# Editing a minibinder against a nucleoside diphosphate kinase regulator

The target is a nucleoside diphosphate kinase regulator from Alphaproteobacteria.

Target sequence: MARTSRPPVTIASDTLDRLERLAEGAMARNPDLADRLLTELARARVLPPERMPEDVAGIGSAVTFRDETTGREQTVVLAWPEDADIAAGRASVLTPIGVALIGLRAGARFPWDTRAGETRELTVLAVGRADPVTPAA

Starting minibinder: MEIEDLDPEEYELLEEIARVYQESIEVPGRDSELAKEYARRLASLAEEFERLLGISKQEANELIQDYIFDN

Structure prediction before any mutation:
């Protein structure tokens, strides 16, 4: 029985351990975010990196998504926290948007709660490589 | 450091960063001159945030992005 309608999550085996350590390290400072990341990792399908589909978001992926309420589209590049740079469009995987996007396939739809208390639906439109063909912001 | 720990000056800067970020995602074309201008503004504000809090770039970006995307 499906207890949620969350989209499938697929994570590369060579990054899983680091993602788990990041989530555990964040537990004291941001327990809600850490718990969300650990929950996603616990349900993830794990594949070796050479078998990861190109349309599944991983570290270094340029992920384009759309807010279905507003039609607004944006692209972020998922990054490890030490490589995050808001000015360059690199979103840390250890952020709410990073946790929501990591491991999702193009076409995935997921709910998103705004700070104003609205629930929106976001759709992953595209997943690409940030290098060499996808420019970082 | 947590967002709840920020004093009013720090918080105001964080809110300005979030506002500039929101404007930046409305800009068509990632390589446009306007997009580059927003990138420079965000970089400058983020550096100011680092200096104000006395924290590393990584820590500053974590706070900024946690605030921006915590919806």
């Amino acid at each position: 029985m499906a207890r949620t309608s969350r989209p499938p999550v697929t994570i590369a085996s060579d990054t899983l351990d680091r993602l788990e350590r990041l989530a555990e390290g964040a537990m004291a400072r941001n327990p809600d975010l850490a718990d969300r990341l650990l929950t996603e990792l616990a349900r993830a399908r794990v594949l070796p990196p050479e078998r990861m589909p190109e349309d599944v978001a991983g570290i270094g992926s340029a992920v384009t998504f759309r807010d279905e309420t507003t039609g607004r589209e944006q692209t972020v590049v998922l990054a490890w926290p030490e490589d995050a740079d808001i000015a360059a469009g690199r979103a840390s995987v250890l952020t709410p948007i990073g946790v929501a996007l990591i491991g999702l396939r193009a076409g995935a739809r997921f709910p998103w709660d705004t700070r104003a208390g609205e629930t929106r639906e976001l759709t992953v439109l595209a997943v690409g490589r940030a290098d060499p063909v996808t420019p970082a912001a | 450091m947590e967002i709840e720990d920020l004093d009013p000056e720090e918080y105001e800067l964080l809110e300005e960063i979030a506002r500039v970020y929101q404007e930046s995602i409305e800009v068509p074309g990632r390589d446009s001159e306007l997009a580059k201008e927003y990138a420079r503004r965000l970089a400058s504000l983020a550096e100011e945030f680092e200096r104000l809090l006395g924290i590393s770039k990584q820590e500053a970006n974590e706070l900024i992005q946690d605030y921006i995307f915590d919806n």

Every structure and every judgment of binding below comes from computational prediction, with nothing measured experimentally.

Trial 1. With Y21V and D66K, predicted binding is greatly reduced. Y21, in the binder's first helix, originally hydrogen-bonds to target Q74 and rests against target I86, while D66 in the third helix only grazes target T95 and P96. Valine has neither the reach nor the hydroxyl of tyrosine, and lysine reverses the charge at 66. The variant has no reliable placement on the target, and either edit could be responsible. The starting sequence remains the working design.

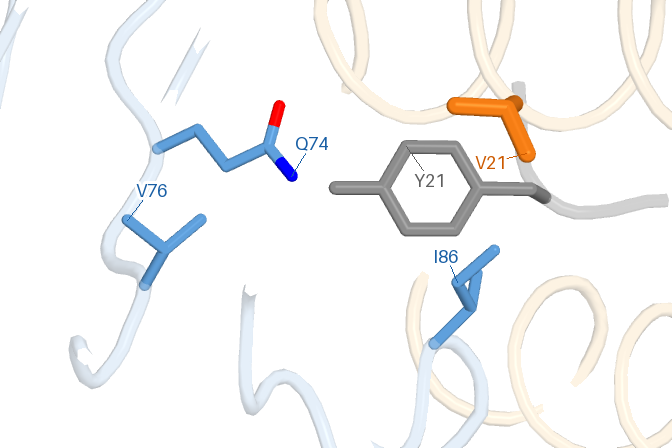
Y21V beside target Q74, V76 and I86, with the old side chain in gray, the new one in orange and target residues in blue. Dashes in these pictures mark polar contacts in a single prediction; the text follows the consensus of the predictions, so the two can differ.

Trial 2. The pair A43L and N71Y reduces predicted binding. Position 43, in the second helix, stays marginal to target A87. At the binder's C-terminus, tyrosine replaces slight contact with target W112 and R115 by packing against W112 and a hydrogen bond to target Q74. Meanwhile binder I25 loses target R72 and binder N61 loses target A84, which may outweigh the gains. Neither edit is kept.

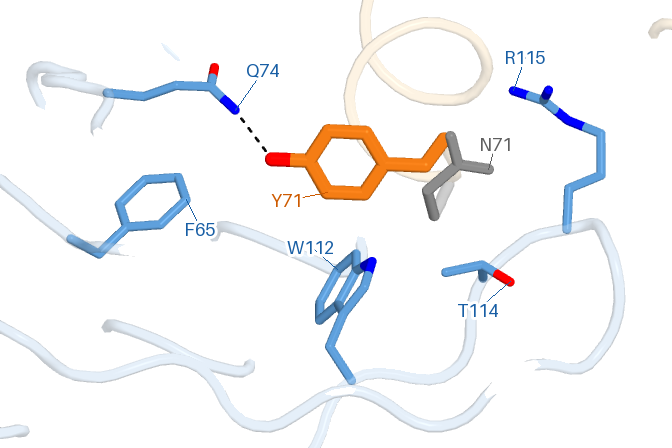
N71Y near target F65, Q74, W112, T114 and R115, with the old binder laid onto the new pose.

Trial 3. P28Q and D66L together improve predicted binding. The loop proline makes no lasting contact, whereas glutamine just reaches target Q74 and T75. Leucine at 66 settles against target T95, plausibly suiting the threonine's methyl group better than a charged aspartate does. Binder F69 also gains target I86 and A91, although some packing is lost elsewhere. The credit cannot be divided, and both edits enter the working design.

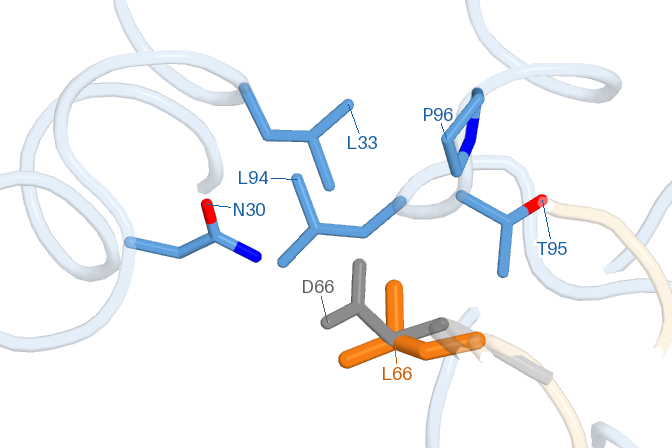
D66L with target N30, L33, L94, T95 and P96.

Trial 4. Predicted binding is reduced by F69L and N71Q. At the end of the third helix, F69 lies among target V76, I86, A91, T95 and I97 and forms a main-chain hydrogen bond with I97. Leucine reaches only target F65 and I97, while Q71 drifts toward target R120. The binder shifts, breaking the salt bridge from its E26 to target R72. A poorer fit in this largely hydrophobic pocket is a plausible cause, though untested alone. Both edits are dropped.

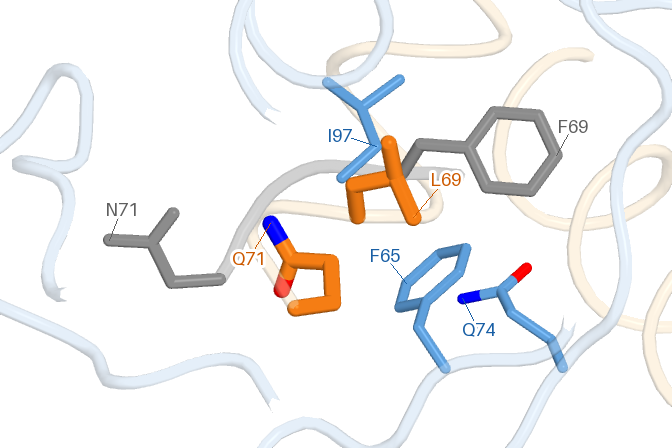
F69L and N71Q with target F65, Q74 and I97, the old binder laid onto the new pose.

Trial 5. Q28M combined with Q65R leaves predicted binding greatly reduced. Binder Q28 has only a light touch on target Q74 and T75, but Q65, in the third helix, fits against target A84, A91 and S92 and hydrogen-bonds to the backbone of target R90 and S92. Arginine may be too long for that site, and its side chain cannot accept hydrogen bonds. No dependable complex emerges to check this idea, and the pair is discarded.

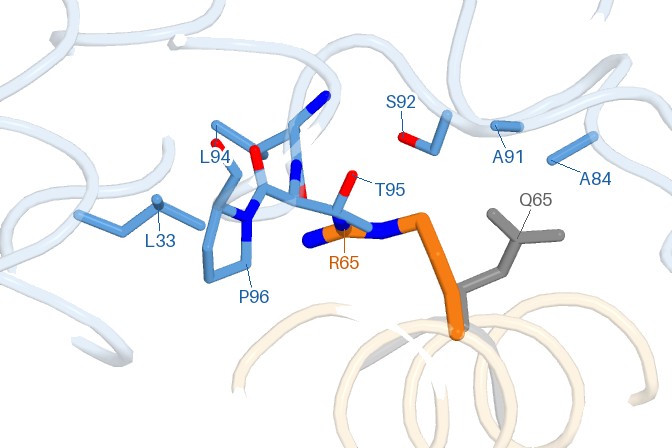
Q65R near target L33, A84, A91, S92, L94, T95 and P96, with the variant laid onto the earlier design's pose.

Trial 6. After Q22L and L66H, predicted binding is essentially unchanged. In the first helix, leucine trades the hydrogen bond from Q22 to target R72 for nonpolar contact with the same arginine. Histidine at 66 leaves target T95 to lie against target P96 and hydrogen-bond to target R115. Binder F69 loses its main-chain bond to target I97, while binder N61 gains a bond to the backbone of target I86. These exchanges appear to balance, and the working design stands.

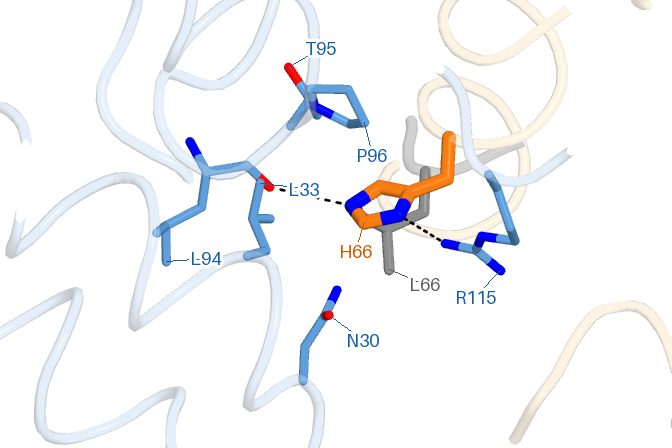
L66H with target N30, L33, L94, T95, P96 and R115.

Trial 7. The single edit N61Q greatly improves predicted binding. In the working design, this third-helix asparagine only brushes target A84. Glutamine lies against target A84 and D85 and hydrogen-bonds to the backbone of target I86, and nearby binder Q58 gains contact with target E82. The additional methylene probably lets the same amide group reach the target's main chain more comfortably. The edit is carried forward.

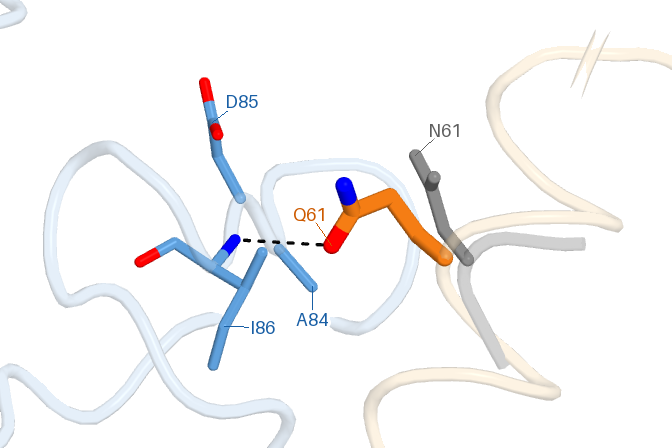
N61Q with target A84, D85 and I86.

Trial 8. Q22R and Q65E reduce predicted binding. Binder Q22 now engages target R72 through both packing and hydrogen bonds, and arginine gives up all of this, perhaps because like charges repel. Glutamate at 65 retains target A91 and the bond to the backbone of target S92, but loses target A84 and the bond to target R90. That fits the loss of the amide's hydrogen-bond donor. Either edit could account for the decline, and neither is adopted.

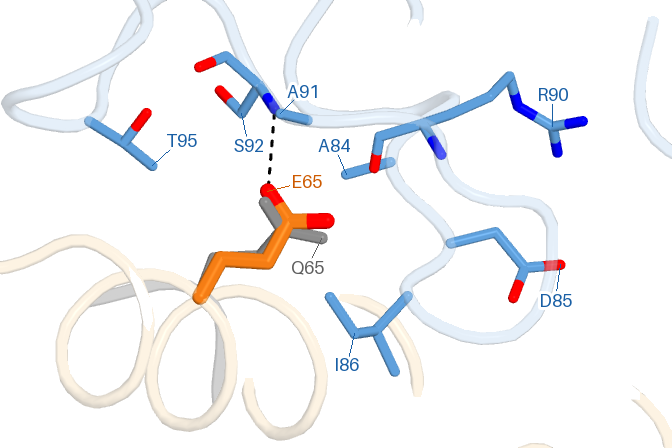
Q65E with target A84, D85, I86, R90, A91, S92 and T95.

Trial 9. On its own, Y21L causes a large reduction in predicted binding. Leucine preserves the binder's hydrophobic contact with target I86 but cannot hydrogen-bond to target Q74. Taken with the valine variant in trial 1, this suggests that an aliphatic side chain is insufficient here, although the roles of the ring and its hydroxyl are not separated. Tyrosine stays.

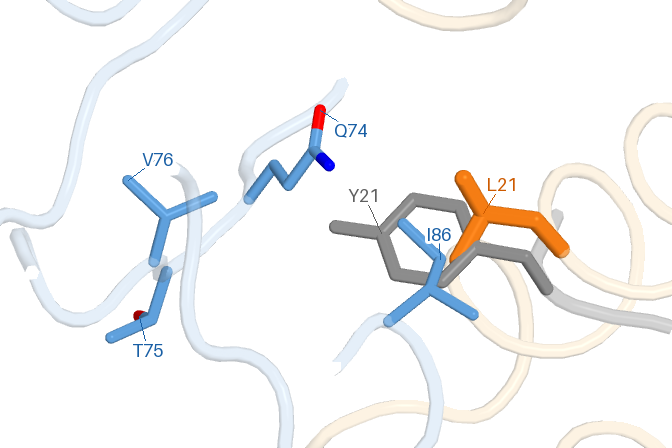
Y21L with target Q74, T75, V76 and I86.

Trial 10. When Q28T accompanies F69M, predicted binding is sharply reduced. Binder Q28 by now hydrogen-bonds to the backbone of target T75, and the shorter threonine makes no persistent contact. Methionine at 69 keeps target V76, A91 and I97 but loses target I86, T95 and the main-chain bond to I97. As with leucine, a flexible chain seems to fill the pocket less well than a flat ring, though position 28 may share the blame. Both edits are set aside.

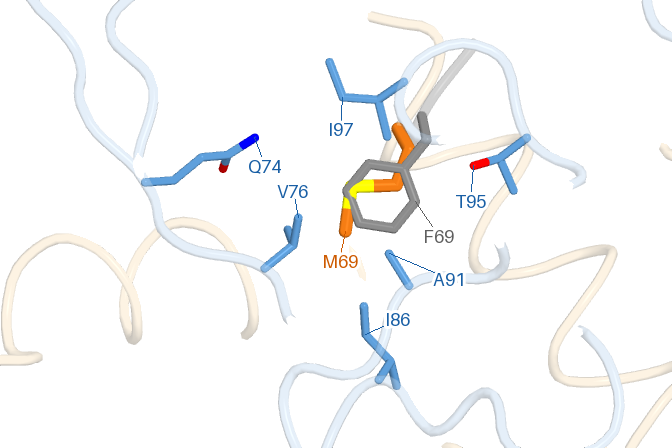
F69M with target Q74, V76, I86, A91, T95 and I97.

Trial 11. Q22N and D70G yield improved predicted binding. Asparagine at 22 preserves the packing and hydrogen bonds that glutamine makes with target R72. Glycine in the binder's tail gives up a salt bridge to target R115 and only skims target P96, W112 and R115. These contacts do not explain the gain. Glycine might let the tail settle more easily, but that is conjecture and neither edit is isolated. Both join the working design.

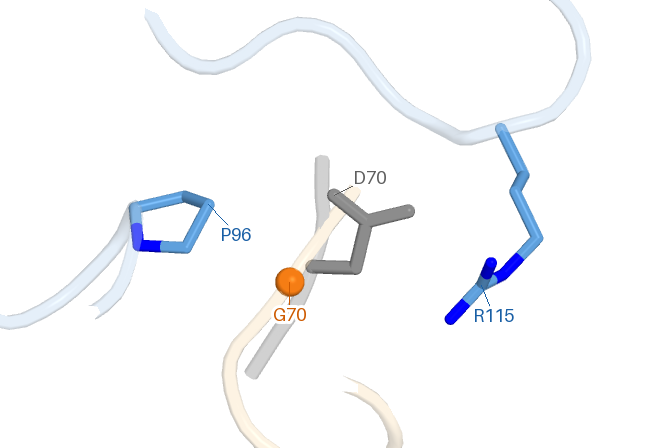
D70G with target P96 and R115.

Trial 12. E2M leaves predicted binding about unchanged. Near the binder's N-terminus, E2 forms a salt bridge with target R29, which uncharged methionine merely brushes. The bridge seems to contribute little, as is common for ion pairs on flexible ends. The working design keeps E2.

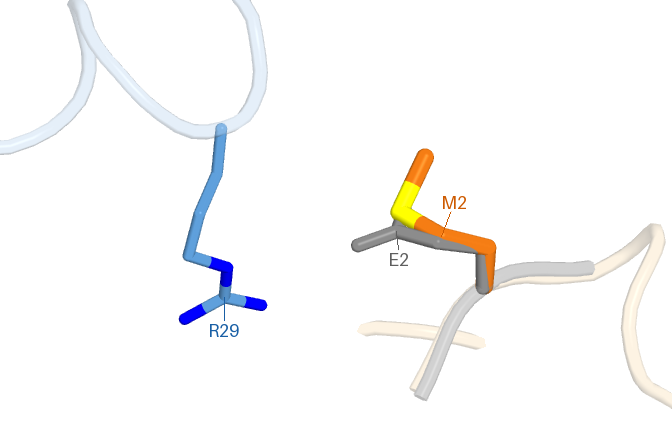
E2M with target R29.

Trial 13. With L66D and N71Q, predicted binding is reduced. Aspartate at 66 exchanges packing against target T95 for a salt bridge to target R115. Binder N71 now rests on target W112 and hydrogen-bonds to target D113 and R115, whereas glutamine abandons these for a main-chain bond to target R120. Binder Q65 also loses packing against target A84 and S92. The new salt bridge apparently cannot offset these losses, and the pair is rejected.

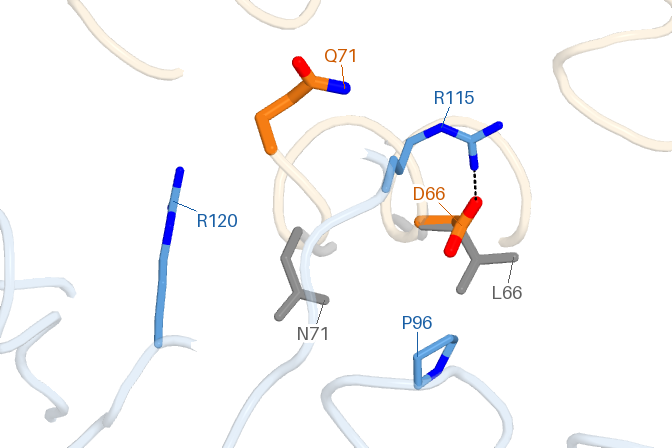
N71Q and L66D with target P96, R115 and R120, the old binder laid onto the new pose.

Trial 14. Predicted binding is effectively unchanged by E2A and R30Q. Alanine removes the salt bridge to target R29, again suggesting that it is dispensable. Position 30, in a binder loop, has no regular contact with the target as either arginine or glutamine. Neither edit is retained.

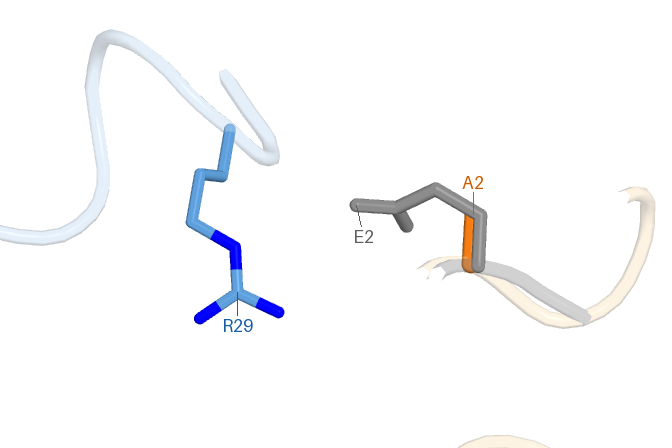
E2A with target R29.

Trial 15. I64S and Y67N, both in the third helix, leave predicted binding largely unchanged. Serine gives up most of the isoleucine's contact with target I86, but binder L42 and Q65 gain contact there and may compensate. Position 67 hydrogen-bonds to target R115 through its own main chain, so the bond survives the change of side chain. The working design stays as it is.

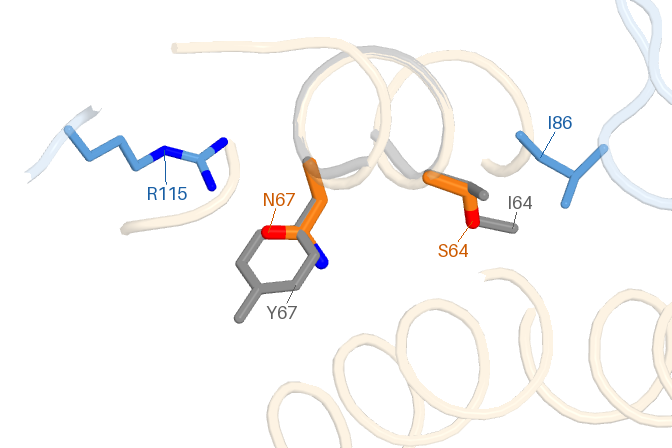
Y67N and I64S with target I86 and R115.

Trial 16. For K57R, predicted binding remains roughly unchanged. This third-helix lysine pairs with target D85 in the starting design but has no sustained contact in the working design. Arginine keeps the charge and likewise finds no partner, so the edit is not taken up.

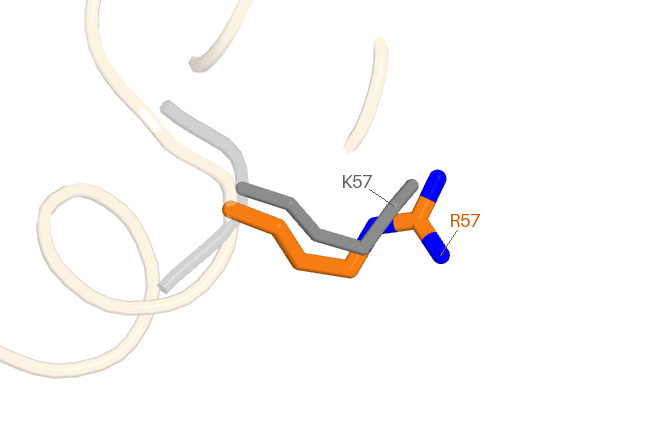
K57R, with no target residue close enough to be drawn.

The best design overall comes from trial 11 and carries Q22N, P28Q, N61Q, D66L and D70G. Its modelled interface is confident, and its predicted binding is greatly improved over the start.

Final minibinder: MEIEDLDPEEYELLEEIARVYNESIEVQGRDSELAKEYARRLASLAEEFERLLGISKQEAQELIQLYIFGN

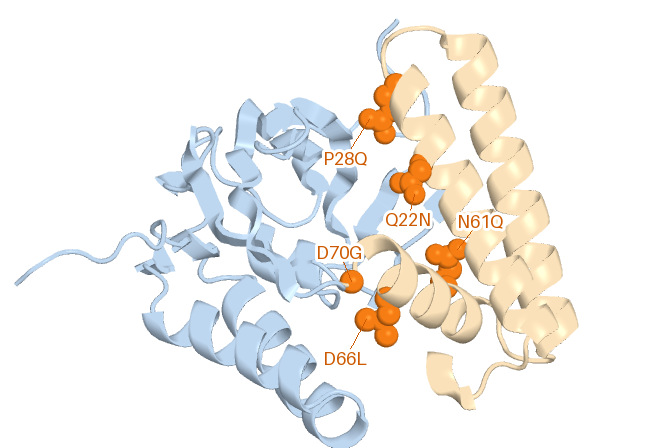
The whole final complex, with the target in pale blue, the binder in pale orange and side chains that differ from the start as orange spheres.

The predictions favor a binder that surrounds target I86 with nonpolar contact and hydrogen-bonds to the nearby backbone. The clearest evidence, from single edits, supports tyrosine at binder position 21, spanning target Q74 and I86, and glutamine at 61, reaching the I86 main chain. Paired edits suggest phenylalanine at 69 for the pocket lined by target V76, I86, A91, T95 and I97, and glutamine at 65 for the backbone of target R90 and S92. Around this core, the favored design places a neutral amide at 22 and glutamate at 26 against target R72, glutamine at 28 by target T75, leucine at 66 on target T95, and glycine at 70 before an asparagine that meets target W112.

The predictions disfavor aliphatic residues at binder position 21 and, less certainly, nonaromatic residues at 69, charges at 65 or 66, arginine at 22 and larger side chains at 71. Positions 2, 30, 57, 64 and 67 tolerate the substitutions tried. A salt bridge to target R29 or R115 is not in itself a sign of better predicted binding, which appears to depend more on aromatic fit and neutral amides of the appropriate length.